# Side-chain swaps in an antibody Fv against a winged helix-turn-helix regulator

The target was a winged helix-turn-helix transcriptional regulator from Candidatus Methanarcanum hacksteinii.

Target sequence: MELPATRSIHEGLDFEIVNKMESNPKITRTELASDLGVAESTISNHISSLIADGYIAREGSKKTGVWVILRK

Starting Fv, numbered sequentially along each chain: VH: EVQLVESGGGLVQPGGSLRLSCAASGFTLSNYWTHWVRQAPGKGLEWVGLIIRSIGKTIYDPKFQDRATISADNSKNTAYLQMNSLRAEDTAVYYCARQLSGRFDYWGQGTLVTVSS VL: DIQMTQSPSSLSASVGDRVTITCRASRDILDLLNWYQQKPGKAPKVLIYYADQLEEGVPSRFSGSGSGTDYTLTISSLQPEDFATYYCLQTFVTSVTFGQGTKVEIK

The predicted pose of the binder on its target:
């Protein structure tokens, strides 16, 4: 677990992304974009930030990686 | 002051085993991801694996999966790398590093493991 | 896992030169790319994270750029203390991968 300056993920798009990942750890960025009604680039930017801030991790094989929720 | 210190390196025969230690001071080890990285003499950096204490998980490069074990002892604020079935190609300086916000911000000085028959 | 290909393997440059080192990932790593400097006998030291964020205390002559699969480290005016080997690292997946390194030699 990392000790960053923490932002809340109990609301907003980050919250929605994390919930979807928790329910479906193999969800793709394309599926997230479709499910949440946003551009795929918006999903990618949020995912990068969530990984960098220690909220989620990508664990995985090259093609079949899974999302891991580290904290909410 | 944040510090990581590796120890336990030395000379070992092929087929042998070694346990390396990574002692942390100035921070609580279990609050961070701890990585092990090695570097053979004159060669590049090679990732060995990591421990994520918050979810009880260890992850290894596949080439070490069956002969490396990473663990930690929170009461000693120390992480460990156990390597078995050592070969000459495992000769390297072994580093531990902590991960903060997607980067390795602190590294130990390294400990040399020499595997020689 | 994700392959990281670094180029060049080595280079020689004069003090004051602009130096560019590239790193290519085998797939999109969403800007989760670090650059490290390593001097002989020492542990690596992070220079850049998240592709273009300068680590605190690192001189501003170092900068990072790129996105997707192609990333670049630039040293705008090479100094004598920049003699070192440089590595990129992807941190998009937990099985992180280093590039093979670029040795920078200074005359």
């Amino acid at each position: 677990m990392e000790l960053p300056a923490t932002r809340s993920i109990h609301e907003g798009l980050d919250f929605e992304i994390v919930n979807k990942m928790e329910s479906n750890p193999k969800i793709t960025r394309t599926e997230l974009a479709s499910d949440l009604g946003v551009a795929e680039s918006t999903i990618s930017n949020h995912i990068s930030s969530l990984i960098a801030d220690g909220y989620i991790a990508r664990e995985g094989s090259k093609k079949t990686g899974v999302w891991v929720i580290l904290r909410k | 002051e944040v510090q990581l210190v590796e120890s336990g390196g030395g000379l070992v025969q092929p087929g042998g085993s070694l346990r390396l230690s990574c002692a942390a001071s100035g921070f609580t080890l279990s609050n961070y991801w701890t990585h092990w990285v090695r570097q053979a003499p004159g060669k590049g950096l090679e990732w060995v694996g990591l421990i994520i204490r918050s979810i009880g998980k260890t992850i290894y490069d596949p080439k070490f999966q069956d002969r490396a074990t990473i663990s930690a002892d929170n009461s000693k604020n120390t992480a460990y790398l156990q390597m078995n079935s050592l070969r000459a190609e495992d000769t390297a300086v072994y580093y531990c590093a902590r991960q903060l916000s997607g980067r390795f911000d602190y590294w130990g000085q390294g400990t040399l493991v020499t595997v020689s028959s | 896992d994700i392959q990281m290909t670094q180029s060049p393997s080595s280079l020689s440059a004069s003090v004051g030169d602009r130096v560019t080192i590239t790193c290519r990932a085998s797939r999109d790593i969403l800007d989760l790319l670090n650059w490290y400097q390593q001097k002989p006998g020492k542990a690596p030291k992070v220079l850049i994270y998240y592709a273009d964020q300068l680590e605190e205390g690192v001189p501003s002559r170092f900068s990072g750029s790129g996105s997707g699969t192609d990333y670049t480290l630039t040293i705008s005016s090479l100094q004598p203390e920049d003699f070192a080997t440089y590595y990129c690292l992807q941190t998009f997946v937990t099985s992180v991968t280093f590039g093979q390194g670029t040795k920078v030699e200074i005359k």

All structures and outcomes here were predicted by a model and, though plausible, were not verified by experiment.

## Round 1: heavy K57→V

Heavy K57, in CDR-H2, lay against target E59 and formed a salt bridge with it. The K57→V mutation severely compromised predicted affinity for the target.

The variant had no reliable binding pose. Valine, short and nonpolar, probably could not supply the polar partner that this glutamate needed.

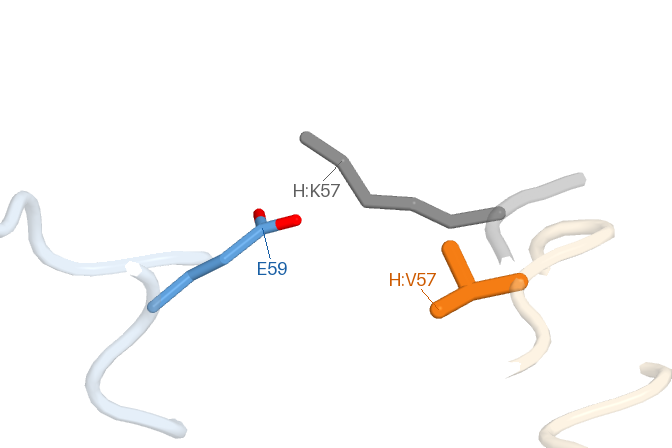
Heavy K57→V beside target E59, with the old side chain gray, the new one orange and the target residue blue. In every panel, a dashed line is a polar contact in that particular model; the discussion ignores those that don't recur across predictions.

## Round 2: heavy R53→L/K57→F/L100→S

In the starting design, heavy K57 paired with target E59, heavy L100 in CDR-H3 grazed target E2 and L3, and heavy R53 made no lasting contact. R53→L/K57→F/L100→S weakened predicted binding, so the start remained the running best.

Again the model could not place the binder with confidence. Losing the partner for target E59 was a plausible cause, although the three swaps were not separated.

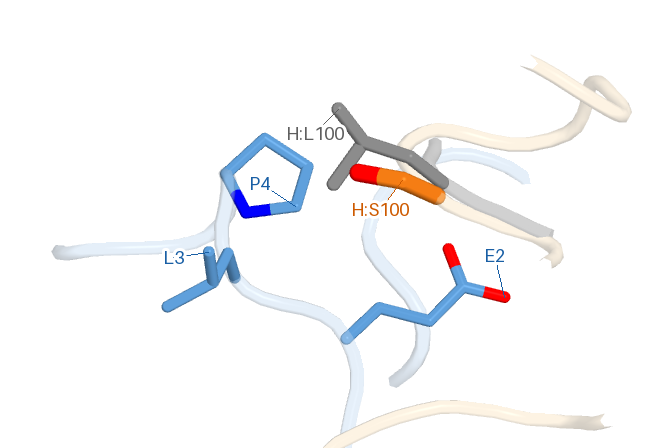
Heavy L100→S near target E2, L3 and P4.

## Round 3: heavy Q99→R and light V93→D/T94→I

In CDR-L3, light V93 rested on target R58, and light T94 made a backbone-to-backbone hydrogen bond with the same residue. Heavy Q99 had no regular partner. The variant's modelled grip on the target was tighter than before, and it became the running best.

Light D93 formed a salt bridge with target R58. Light I94 kept the backbone bond and nestled against target A57, R58 and E59, while heavy R99 only brushed target E2 and I51. Nearby, light R27 lost its hydrogen bond to the backbone of target K62 and sat close to target R29 and R58. Charge pairing and fuller packing along the target's strand probably helped, but no single swap could be credited.

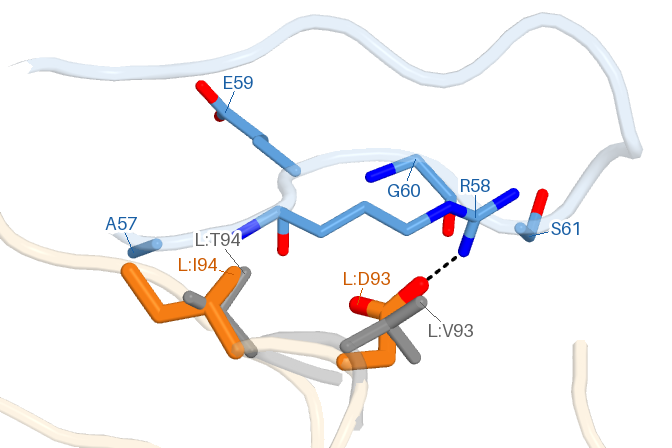
Light V93→D/T94→I along target A57, R58, E59, G60 and S61.

## Round 4: light L32→D

Light L32, in CDR-L1, covered S48, I51 and A52 on a target helix. Once L32→D was made, the computed interaction was badly undermined.

No dependable pose emerged. Pressing a carboxylate against this largely nonpolar patch would likely have stripped away its water without offering a compensating charge.

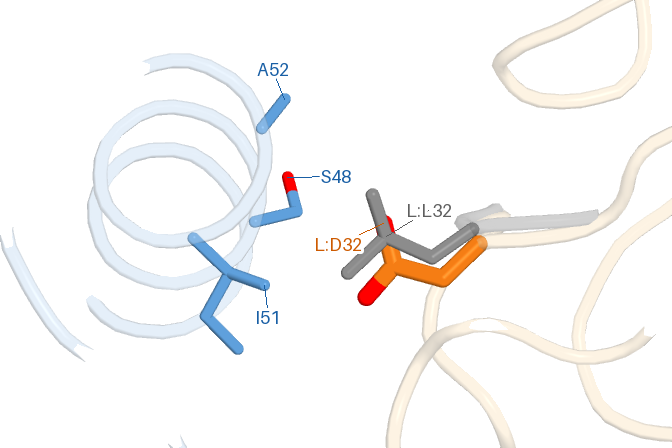
Light L32→D, overlaid on the earlier pose, with target S48, I51 and A52.

## Round 5: heavy K57→Y

Heavy K57 still held its salt bridge to target E59. With K57→Y, the modelled complex seemed far more tightly bound, and the swap was carried forward.

The tyrosine hydrogen-bonded to target E59, and new packing appeared around it: heavy W33 on target G54, heavy I52 on target L70 and heavy I59 on target E59. A positive charge was evidently dispensable. Reach and a hydrogen-bond donor, which lysine and tyrosine combine but valine and phenylalanine do not, seemed to matter more.

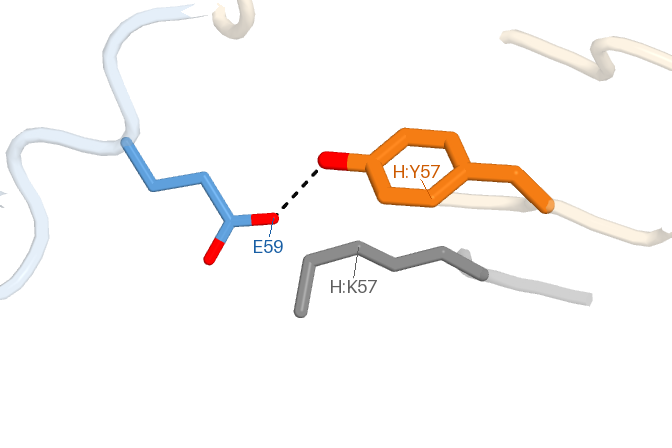
Heavy K57→Y beside target E59.

## Round 6: heavy Y32→L and light I94→N

Heavy Y32, in CDR-H1, skimmed target E2, while light I94 lay along target A57, R58 and E59. The double mutation sharply compromised predicted affinity.

The pose became uncertain. Polar asparagine may have been a poor substitute for isoleucine against the strand, though the lost aromatic ring could also have contributed.

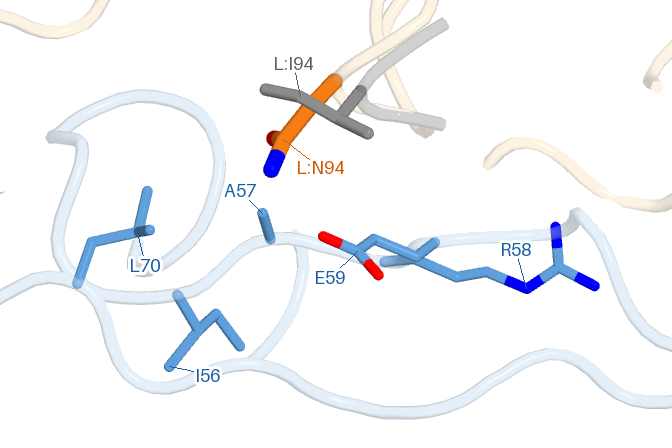
Light I94→N, overlaid on the earlier pose, with target I56, A57, R58, E59 and L70.

## Round 7: light I94→M

This swap changed only light I94, which covered target A57 to E59 and bonded to the backbone of target R58. I94→M weakened predicted binding.

Methionine kept those contacts and reached target V68, and heavy R99 gained a salt bridge with target E2. However, heavy W33 left target G54, heavy I52 left target L70, and light D93 lost a hydrogen bond to the backbone of target G60. The longer side chain may have shifted the fit at its neighbors' expense.

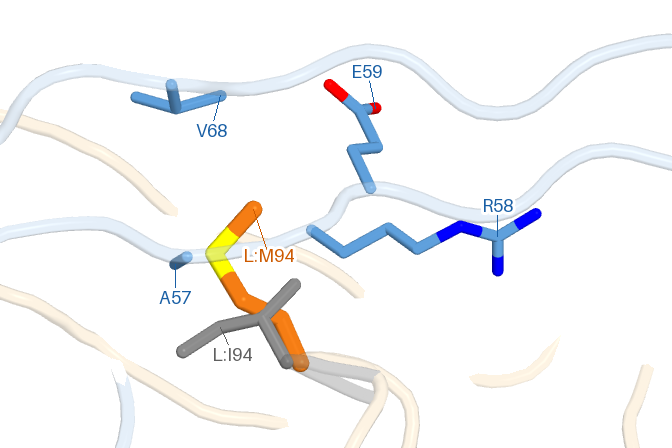
Light I94→M with target A57, R58, E59 and V68.

## Round 8: light R27→I/S95→R

Light R27 leaned on target R58, close to the positive charges of both that residue and target R29. Light S95 had no consistent contact. The R27→I/S95→R variant's predicted grip was tighter than before, making it the running best.

Both new contacts were faint, light I27 with target R58 and light R95 with target G60. Relief of charge repulsion was therefore a likely explanation, although neither swap was tested alone.

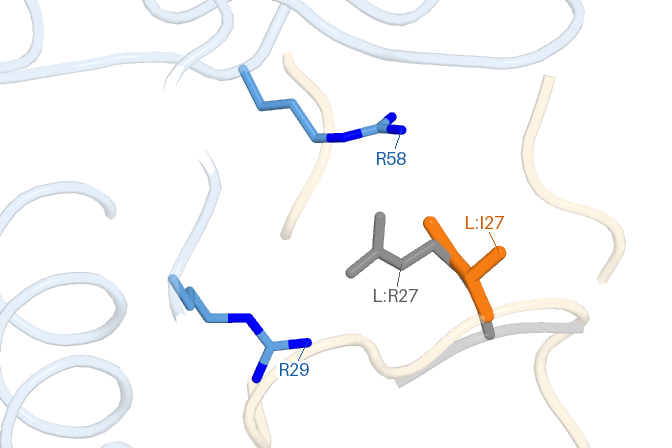
Light R27→I near target R29 and R58.

## Round 9: light L30→H

Light L30, in CDR-L1, sat against target R29, S44 and I47. Once L30→H was made, the predicted interaction was greatly undermined.

Histidine touched and hydrogen-bonded to target S44 but gave up the other two residues. The added polar bond apparently did not repay the loss of leucine's broader hydrophobic packing.

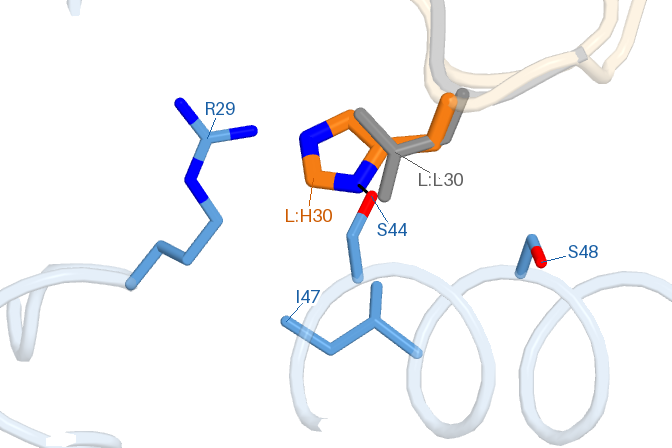
Light L30→H with target R29, S44, I47 and S48.

## Round 10: light L32→I

In the running best, light L32 contacted target S48 and I51. With L32→I, the modelled complex seemed much more loosely bound.

Isoleucine touched the same residues, and light R95 even gained a salt bridge with target E59, so the contacts did not explain the drop. Together with round 4, this suggested that the site required leucine's shape as well as its hydrophobicity.

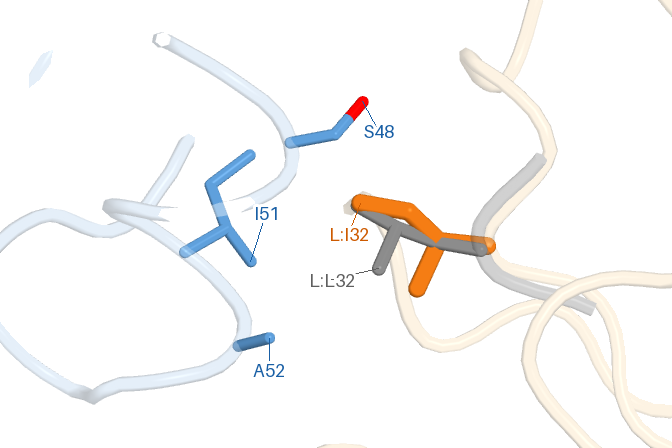
Light L32→I against target S48, I51 and A52.

## Round 11: heavy I52→E/L100→R and light D93→S

Heavy I52 rested on target L70, and heavy L100 on target E2. Light D93 paired with target R58 and hydrogen-bonded to the backbone of target G60. The triple mutation heavily compromised computed affinity.

No trustworthy pose was found. Placing a charge beside target L70 and removing the salt bridge were both plausible causes, but the blame could not be divided.

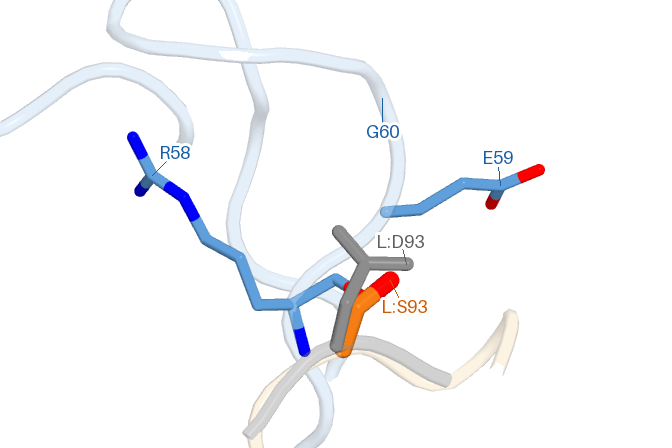
Light D93→S near target R58, E59 and G60.

## Round 12: heavy F27→L and light L30→K/Y50→A

Light L30 contacted target R29, S44 and I47, while light Y50 in CDR-L2 lay on target S48 and hydrogen-bonded to it. Heavy F27 had no stable contact. Together, the swaps greatly weakened predicted binding.

The binder adopted a different pose, with light K30 bonding to the backbone of target S23 and touching target P25. Neither light A50 nor heavy L27 engaged the target steadily. Removing two supports on the helical surface probably let the binder slip.

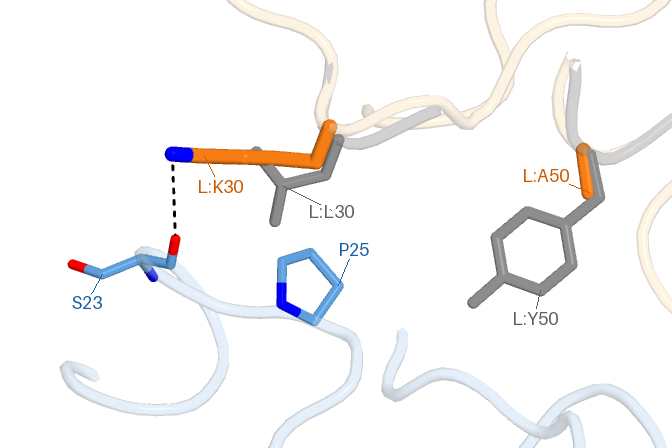
Light L30→K/Y50→A with target S23 and P25, the old binder overlaid on the new pose.

## Round 13: light I27→R/D93→V/R95→S

These swaps restored three starting residues. Light D93 had bonded to target R58 and G60, which light I27 and R95, respectively, only grazed. The variant's predicted grip was far looser than before.

Light V93 touched target R58 and S61 without a salt bridge, light R27 reached target S61 and K62, and light S95 made no lasting contact. Losing the charge pair was a likely cost, though undoing round 8 could also have mattered.

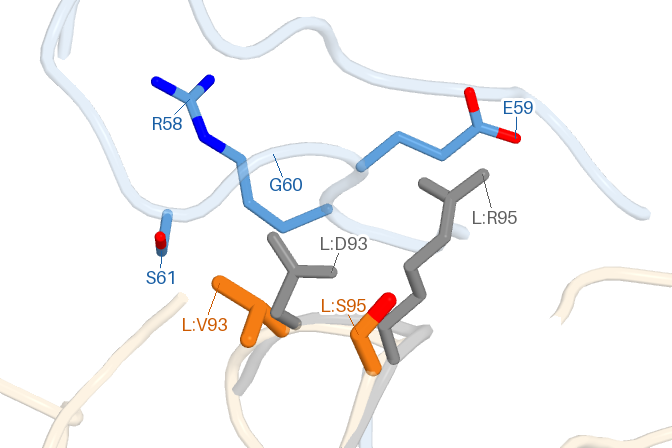
Light D93→V/R95→S along target R58, E59, G60 and S61.

## Round 14: heavy Y32→W/R98→N

Heavy Y32 now lay against target M1, and heavy R98 in CDR-H3 had no persistent contact. Once Y32→W/R98→N was made, the predicted interaction was roughly preserved, and the running best stayed as it was.

Tryptophan settled on target L3, while heavy N98 remained unengaged. Heavy V2 picked up target M1, heavy L100 moved from target E2 to P4, and heavy W33 lost target G54. These exchanges, mostly at the target's N-terminal loop, seemed to cancel out.

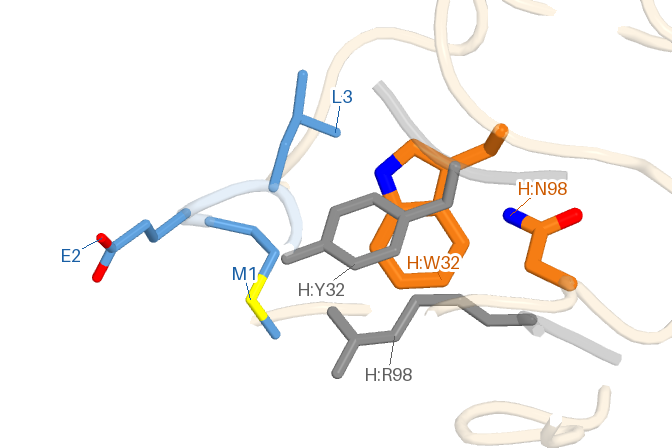
Heavy Y32→W/R98→N with target M1, E2 and L3.

## Round 15: heavy S101→M and light D93→W

Heavy S101, in CDR-H3, brushed target A52, while light D93 held target R58 and the backbone of G60. With both swaps, the modelled complex seemed more loosely bound, and neither was kept.

Methionine made only glancing contact with target M1 and A52. Tryptophan spread across target R58, G60 and S61 but lost both polar bonds, suggesting that bulk did not replace charge pairing.

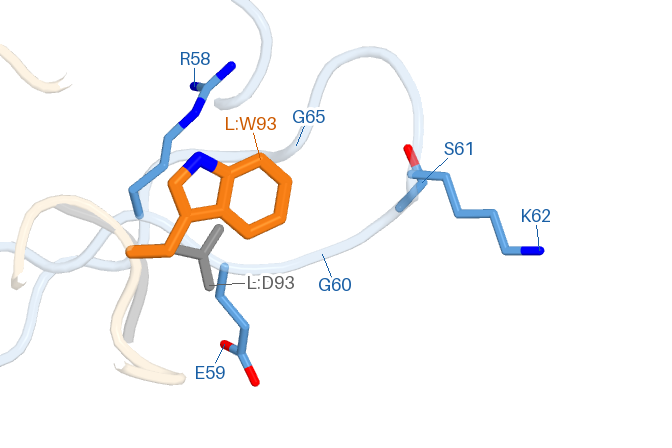
Light D93→W with target R58, E59, G60, S61, K62 and G65.

## The final design

The overall best carried heavy K57→Y/Q99→R and light R27→I/V93→D/T94→I/S95→R, from rounds 3, 5 and 8. It was predicted to bind far better than the start, with a confidently modelled interface.

Final sequence: VH: EVQLVESGGGLVQPGGSLRLSCAASGFTLSNYWTHWVRQAPGKGLEWVGLIIRSIGYTIYDPKFQDRATISADNSKNTAYLQMNSLRAEDTAVYYCARRLSGRFDYWGQGTLVTVSS VL: DIQMTQSPSSLSASVGDRVTITCRASIDILDLLNWYQQKPGKAPKVLIYYADQLEEGVPSRFSGSGSGTDYTLTISSLQPEDFATYYCLQTFDIRVTFGQGTKVEIK

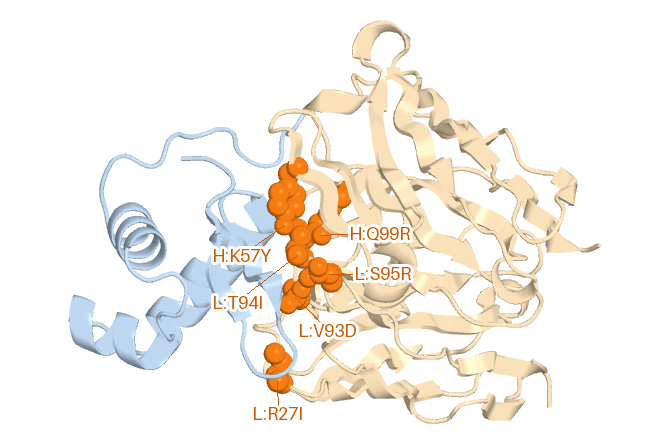
The final complex, with the target pale blue, the binder pale orange and the side chains changed from the start as orange spheres.

## What this target wanted from a binder

Along the target's A57 to G60 strand, the predictions favored an acid at light 93 for target R58, isoleucine at light 94 for packing beside the backbone bond, and tyrosine at heavy 57 as a donor to target E59. The case for the acid rested on combined swaps.

On the target's helices, they favored leucine at light 30 and 32, alongside light Y50 bonding to target S48 and light D28 pairing with target R29. Light F92 covered target I51, R58 and W67, and heavy W33, I52 and I55 formed a hydrophobic cluster around target L70, although these supporting residues were never varied alone.

The predictions disfavored polar or differently branched replacements for the two leucines, purely nonpolar side chains at heavy 57, a longer side chain at light 94 and, more tentatively, a positive charge at light 27 near target R29 and R58.